Side-chain swaps in a nanobody against a DUF6471 protein

A methionine on a helix, with charged residues around it, is the landmark of this site on a DUF6471 domain-containing protein from Betaproteobacteria. The binder is a nanobody. All structures and changes in binding here come from computation, not experiment.

Target: MNRSPSKSVLLPQSYEAWELTAKELIETEMMRRNIRYKELSRMLEKVGIEESPGQINRKVNRKRFSAAFLLACLVAMGAKTISLE

Starting nanobody: EVQLVESGGGVVQPGRSLRLSCAASGFTISEGSMHWVRQAPGKGLEWIGNIIRSGIINYNPSLKSLVTISRDDSTNTLYLQMNSLRAEDTAIYYCARLADDDDVDEDDDGPRAYWGKGTLVTVSS

Predicted complex (target, then binder):
Amino acid sequence: MNRSPSKSVLLPQSYEAWELTAKELIETEMMRRNIRYKELSRMLEKVGIEESPGQINRKVNRKRFSAAFLLACLVAMGAKTISLE
Amino acid sequence: EVQLVESGGGVVQPGRSLRLSCAASGFTISEGSMHWVRQAPGKGLEWIGNIIRSGIINYNPSLKSLVTISRDDSTNTLYLQMNSLRAEDTAIYYCARLADDDDVDEDDDGPRAYWGKGTLVTVSS
């Protein structure tokens, strides 16, 4: 029997771990596209969401943001899909 | 103290493969996001990909077929496997750990990161 390479994804096991995962989704898109909070703030304004760069930074780092905020950030940055595996 | 040390760079012929390592100390790599980024001579930073806490791996679409990221939790080491190397892959390769702290620095308008010093890969015949 050939041992398959491990591709295990450890599902978060607490609410706090899920909050970190949500933060990581925003940060991944920011890193992928080299988008800073200042730029993200301007992008959010174009879709009718008023968030200063400082407000975005605090929300992302405290990990207590709404699903709507998460979706808006991802879409504003141009994310078309999210990988969960 | 947080420290990231990349290794495995060097001169390699086109078409060959190379694996880079990033040895981490002062934190556990599986508890947050780890990133690979490169900078070719005279160019800006190009994100290669990451592995997030859960083990999900994300790639730059333009590099997806050429690279594989993996993480060895037992040795606290991040890896970048690169295949079919070309001259345009010549760059300094960095690993980075995004900070997970709630202290907001007014001078930093992006996610905070700890960076290694980089390892140079030169693809030359």

Numbering runs sequentially along each chain, without an antibody scheme. The binder's H35, W47 and L98 surround that methionine, target M31. Of the binding loops, CDR2 reaches target E24, T28 and both ends of the chain, while the acidic CDR3 pairs with target K23, R36 and K63. Each mutant is made from and compared with the parent sequence, the best design so far.

What does G to N at position 55, in CDR2, do?

Result: Predicted binding is unchanged. The glycine grazes target V9, and the asparagine grazes L10. Binder S54 picks up target P12 but loses its backbone hydrogen bond to L10, among other shifts with no net benefit. The swap is not kept.

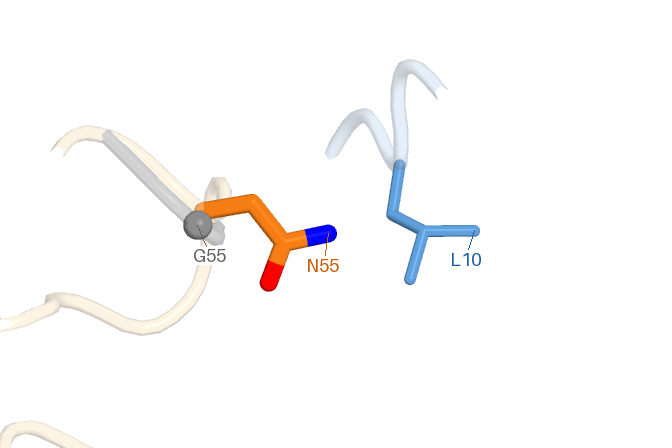
G to N at position 55 beside target L10, with the old side chain gray, the new one orange and the target blue. The close-ups each come from a single predicted structure, whose polar contacts are dashed; the text goes by what most predictions agree on, which may be fewer bonds.

How does H to G at position 35, in CDR1, fare?

Result: The predicted loss is large. The histidine rests against target M31, and without it the binder cannot be placed reliably. Removing the ring probably takes away part of the methionine's enclosure. H35 stays.

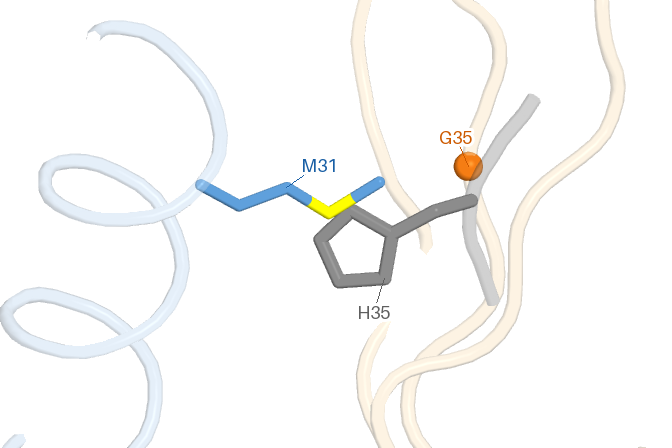
H to G at position 35, with target M31.

What follows from S to T at position 33 in CDR1, together with G to Q at position 55?

Result: The pair is expected to hurt. The original residues only brush target E24 and V9, respectively, and the mutant's placement is too uncertain to explain the loss. Neither swap can be blamed alone, and both are dropped.

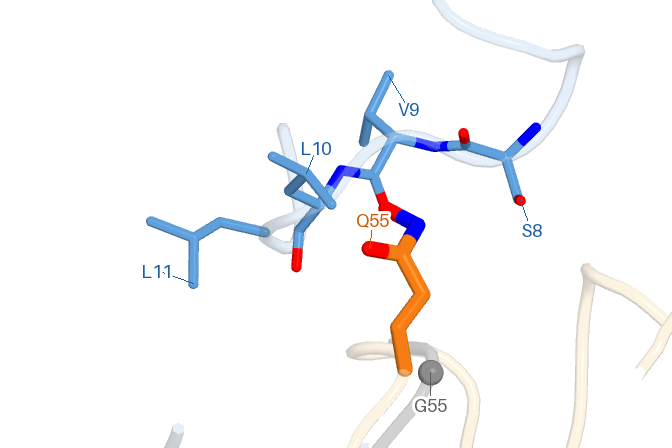
G to Q at position 55, with target S8, V9, L10 and L11.

What is the effect of N to T at position 58, in CDR2?

Result: The swap is predicted to be tolerated. Threonine, also small and polar, lies against target T28 as asparagine does. Some contacts elsewhere lapse, including the salt bridge from binder D100 to target K63, at no evident cost. The parent sequence stands.

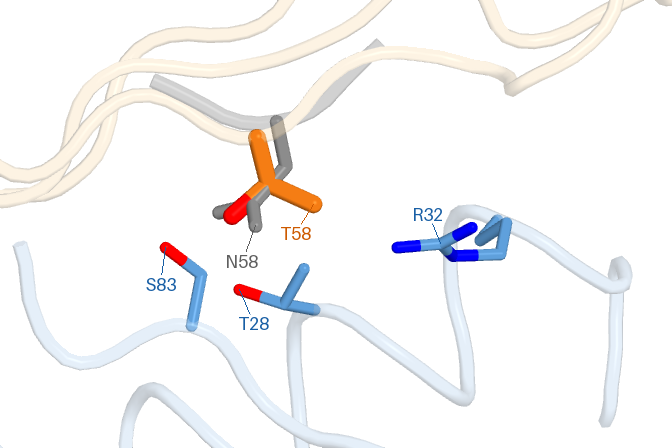
N to T at position 58, with target T28, R32 and S83.

What about Y to F at position 59 in CDR2, plus G to D at position 110 in CDR3?

Result: Predicted affinity is about level. The aspartate forms a salt bridge with target R36, which the glycine only skims, but position 59 loses its backbone hydrogen bond to target R32 and binder P111 leaves target M30. Gains and losses may cancel. Neither swap is carried forward.

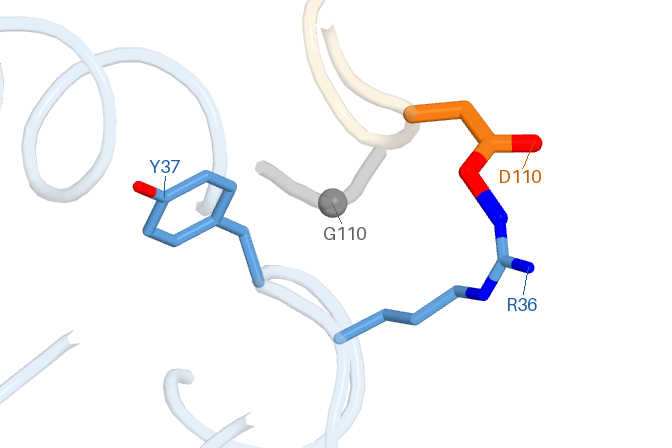
G to D at position 110, with target R36 and Y37.

How does N to V at position 58 compare with the parent sequence?

Result: Predicted binding is reduced. The asparagine sits on target T28, whereas the mutant has no dependable bound arrangement. Valine resembles the tolerated threonine in shape but lacks its hydroxyl, suggesting that polarity matters here. N58 remains.

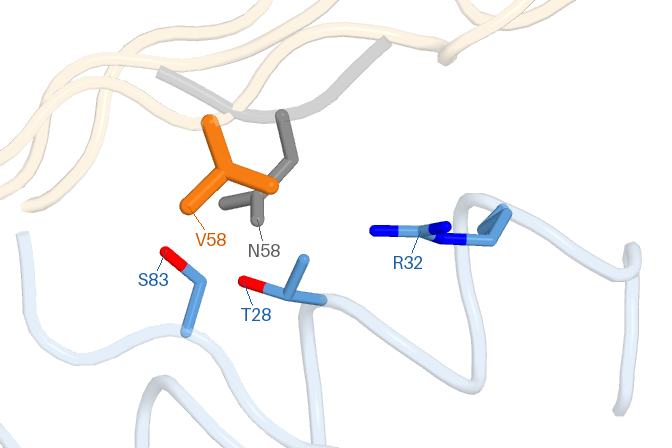
N to V at position 58, with target T28, R32 and S83.

What happens with P to V at position 111, in CDR3?

Result: No real change in binding is predicted. Proline nestles against target M30 and Y37, and valine against E27, M30 and M31. One compact nonpolar side chain appears to stand in for another, and the proline is retained.

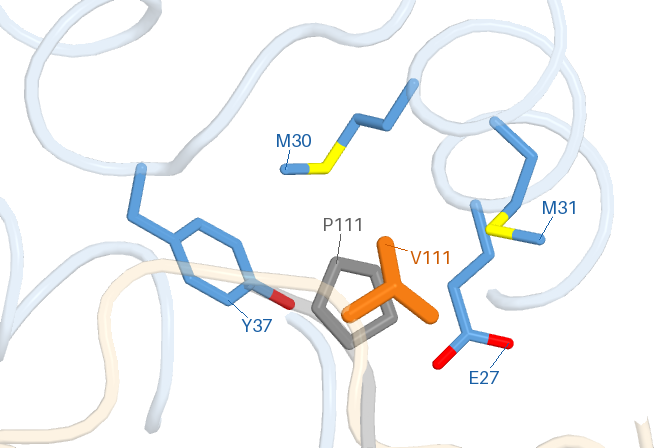
P to V at position 111, with target E27, M30, M31 and Y37.

What if G to A at position 32, in CDR1, accompanies P to Q at position 111?

Result: Together they are predicted to be tolerated. Alanine loses the glycine's faint contact with target E24, and glutamine leaves target M30 and Y37 to graze R36. A new salt bridge from binder R53 to target E24 may compensate, although that arginine also nears the positive target K23. Neither swap is adopted.

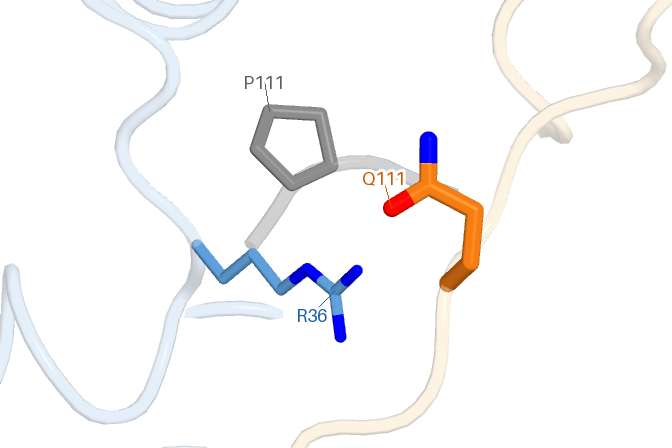
P to Q at position 111, with target R36 and the old binder overlaid on the new pose.

What comes of D to A at position 108, in CDR3?

Result: This is a predicted gain. The aspartate hardly meets target N57, and the alanine only skims Y37 and N57. Nearby, binder V104 moves from target N57 to R58, binder D109 hydrogen-bonds to the backbone of target K38, and binder P111 reaches target E27. Removing a charge from this very acidic loop may let it settle better. A108 enters the parent sequence.

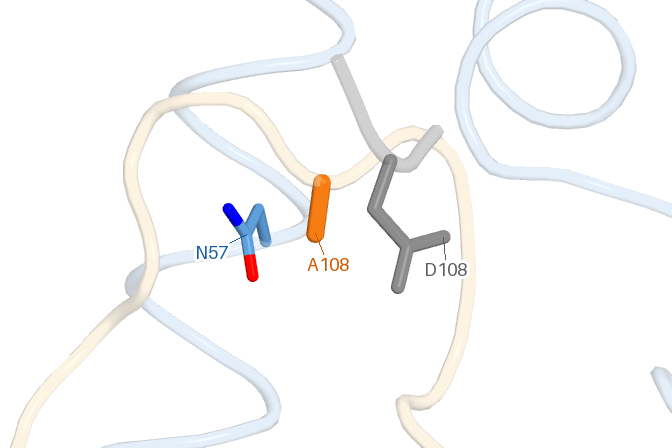
D to A at position 108, with target N57.

How do L to M at position 98 and D to S at position 101, both in CDR3, fare together?

Result: Predicted binding is improved. Leucine contacts target E27 and M31, while methionine in this model keeps just E27. Position 101 stays at the fringe of target N61. Elsewhere, binder S33 gains a hydrogen bond to target E24, and binder E106 meets target R58 and forms a salt bridge with R62. This mutant cannot divide the credit between the swaps, and both are carried forward.

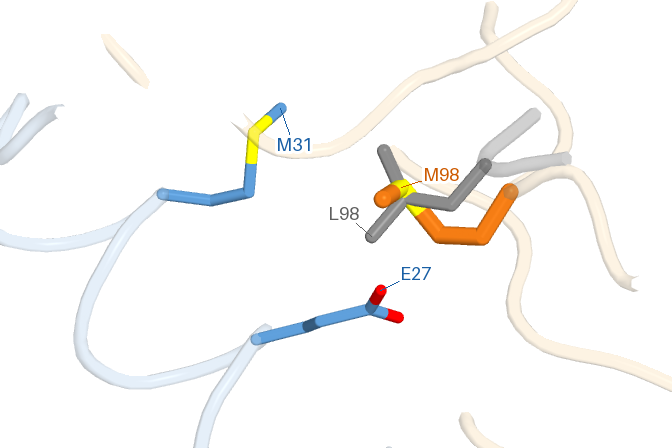
L to M at position 98, with target E27 and M31.

What does S to L at position 33 do?

Result: Predicted affinity is lower. Leucine presses against target E24 and E27 but cannot make the serine's hydrogen bond to E24. Binder M98 loses target E27, and binder D100 draws close to that like charge. A bulky nonpolar group seems ill suited to this acidic patch, so serine stays.

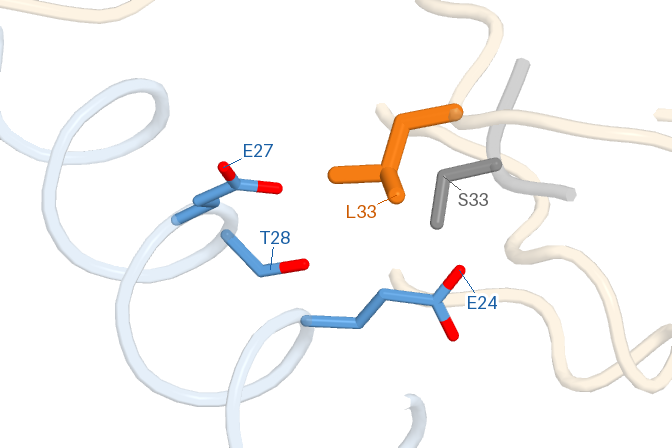
S to L at position 33, with target E24, E27 and T28.

What is the outcome of P to H at position 111?

Result: The swap is predicted to be severely damaging. Proline fits against target E27, M30 and Y37, but histidine holds only M30, and binder A99 loses its backbone hydrogen bond to target K23. Since mutants with valine or glutamine are tolerated in an earlier parent sequence, the bulky aromatic ring is a likelier cause than the missing proline. The mutant is discarded.

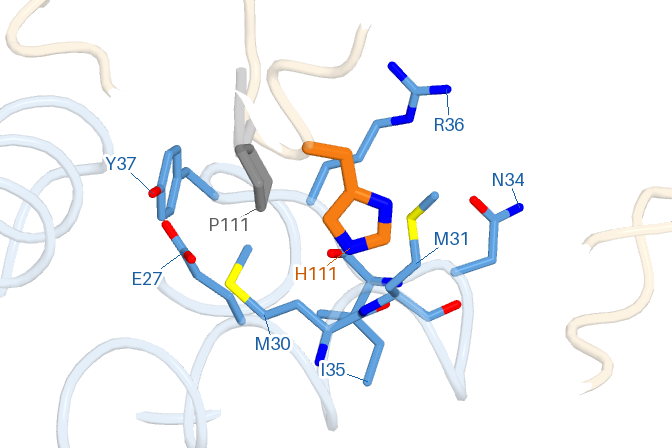
P to H at position 111, with target E27, M30, M31, N34, I35, R36 and Y37.

How does D to S at position 109, in CDR3, turn out?

Result: Predicted binding is sharply reduced. Serine preserves the backbone hydrogen bond with target Y37 but not the salt bridge to R36, and binder E106 lets go of target R58 and R62. The negative charge probably anchors this stretch of the loop. D109 is kept.

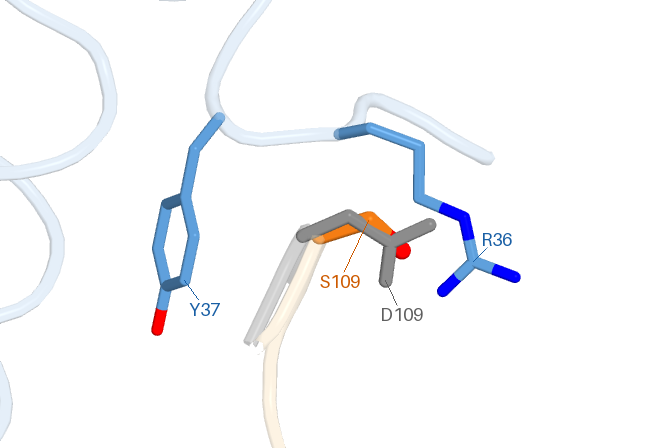
D to S at position 109, with target R36 and Y37.

What follows from R to Q at position 53, in CDR2?

Result: The swap is expected to help. Both residues lie on target L20 and make a backbone hydrogen bond to E24, while binder W47 regains target T28. These contacts explain little, though shedding a positive charge near target K23 may contribute. Q53 joins the parent sequence.

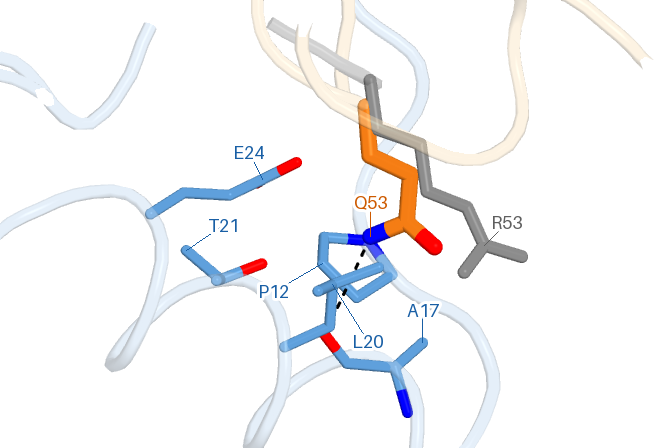
R to Q at position 53, with target P12, A17, L20, T21 and E24.

What about E to Y at position 31 in CDR1, with E to T at position 106 in CDR3?

Result: Predicted affinity is much lower. Position 31 only brushes target L20 either way. At position 106, the glutamate lies along target R58 and forms a salt bridge with it, whereas threonine merely grazes N57. The lost charge pair is a plausible cause, but the swaps are not separated. Both are dropped.

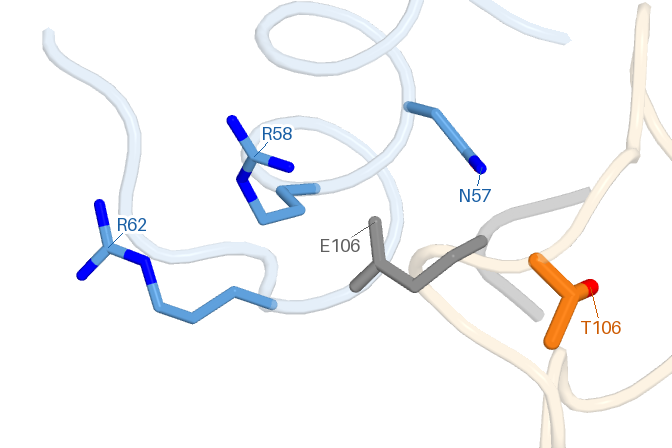
E to T at position 106, with target N57, R58 and R62.

What does S to L at position 33 do now that the binder carries Q53?

Result: It brings a large predicted loss. Packing again replaces the hydrogen bond to target E24, and binder D100 again approaches target E27. This time the binder also shifts, pulling its S54 from target L10 and its I56 from target S83 and L84. There seems to be little room for leucine, and S33 remains.

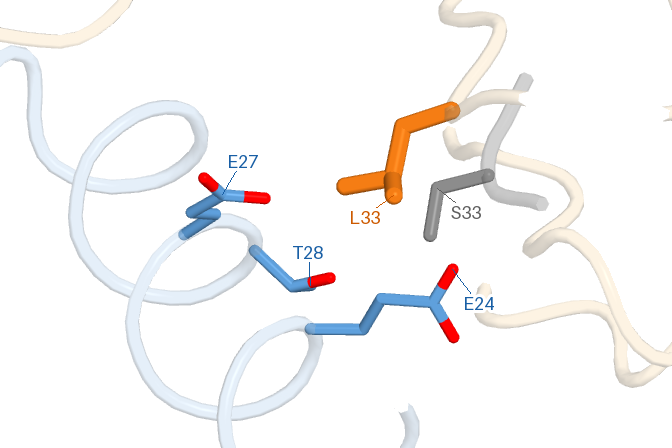
S to L at position 33, with target E24, E27 and T28.

What happens with I to T at position 57, in CDR2, plus M to Q at position 98?

Result: The pair is expected to hurt badly. Neither residue at position 57 has a lasting target contact. In this parent sequence the methionine touches target E27 and M31, while glutamine stays on E27, hydrogen-bonding to its backbone, and gives up M31. Less nonpolar cover for M31 may matter, but CDR2 also loses target V9 and L10, so either swap could be responsible. Neither is kept.

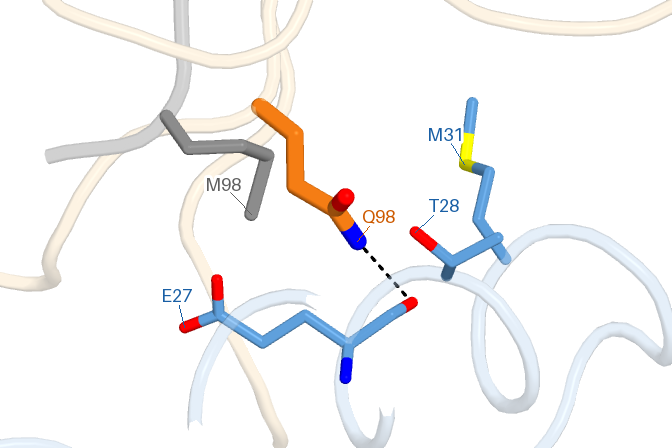
M to Q at position 98, with target E27, T28 and M31.

What is the effect of S to D at position 101, which restores the starting residue?

Result: The reversal is predicted to be damaging. Both residues scarcely reach target N61, yet with aspartate, binder E106 no longer lies along target R58 and binder D109 loses its salt bridge to target R36. Repulsion within the acidic loop may be the reason. This single swap shows that S101 has predicted value of its own, and it stays.

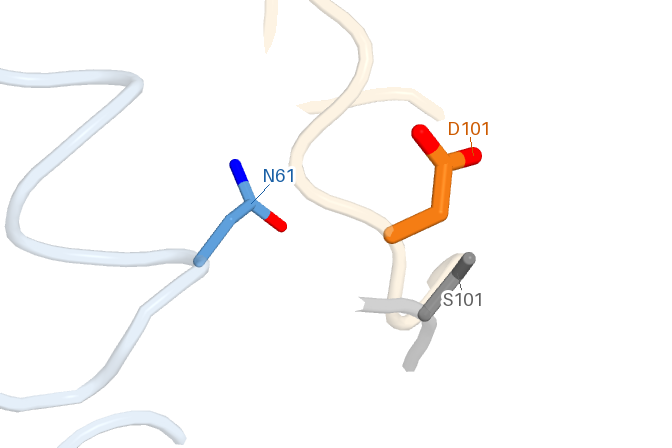
S to D at position 101, with target N61.

The best design combines R to Q at position 53, L to M at position 98, D to S at position 101 and D to A at position 108. Its predicted binding is far better than that of the starting nanobody, and its interface is modelled with confidence.

Final nanobody: EVQLVESGGGVVQPGRSLRLSCAASGFTISEGSMHWVRQAPGKGLEWIGNIIQSGIINYNPSLKSLVTISRDDSTNTLYLQMNSLRAEDTAIYYCARMADSDDVDEDADGPRAYWGKGTLVTVSS

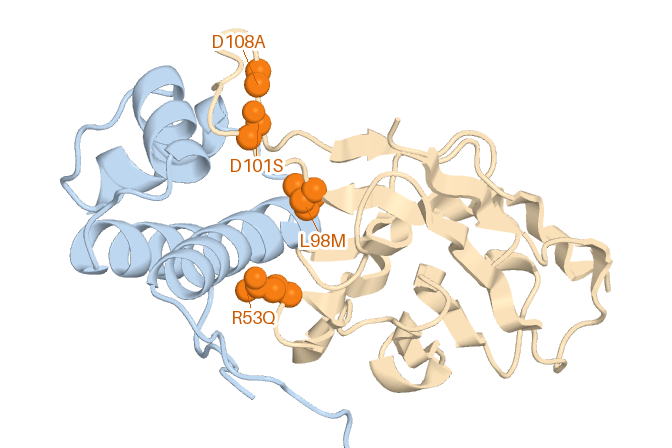
The final complex, with the target pale blue, the binder pale orange and the side chains that differ from the start as orange spheres.

The predictions favor a binder that encloses target M31 with rings and nonpolar side chains, here H35, W47, M98 and W115, and sets a compact residue at position 111 against target M30. Small polar side chains suit binder positions 33 and 58, facing target E24 and T28. CDR2 extends the interface, with Q53 on target L20, the S54 backbone on target L10, and nonpolar I56 against both ends of the target chain.

In CDR3, the predictions favor acids that have partners: binder D100 with target K23 and K63, binder E106 with target R58, and binder D109 with target R36. Neutral residues do better at binder positions 101 and 108, where aspartate has no such partner. The changes to avoid in the binder are glycine at 35, leucine at 33, valine at 58, histidine at 111 and loss of the charge at 109.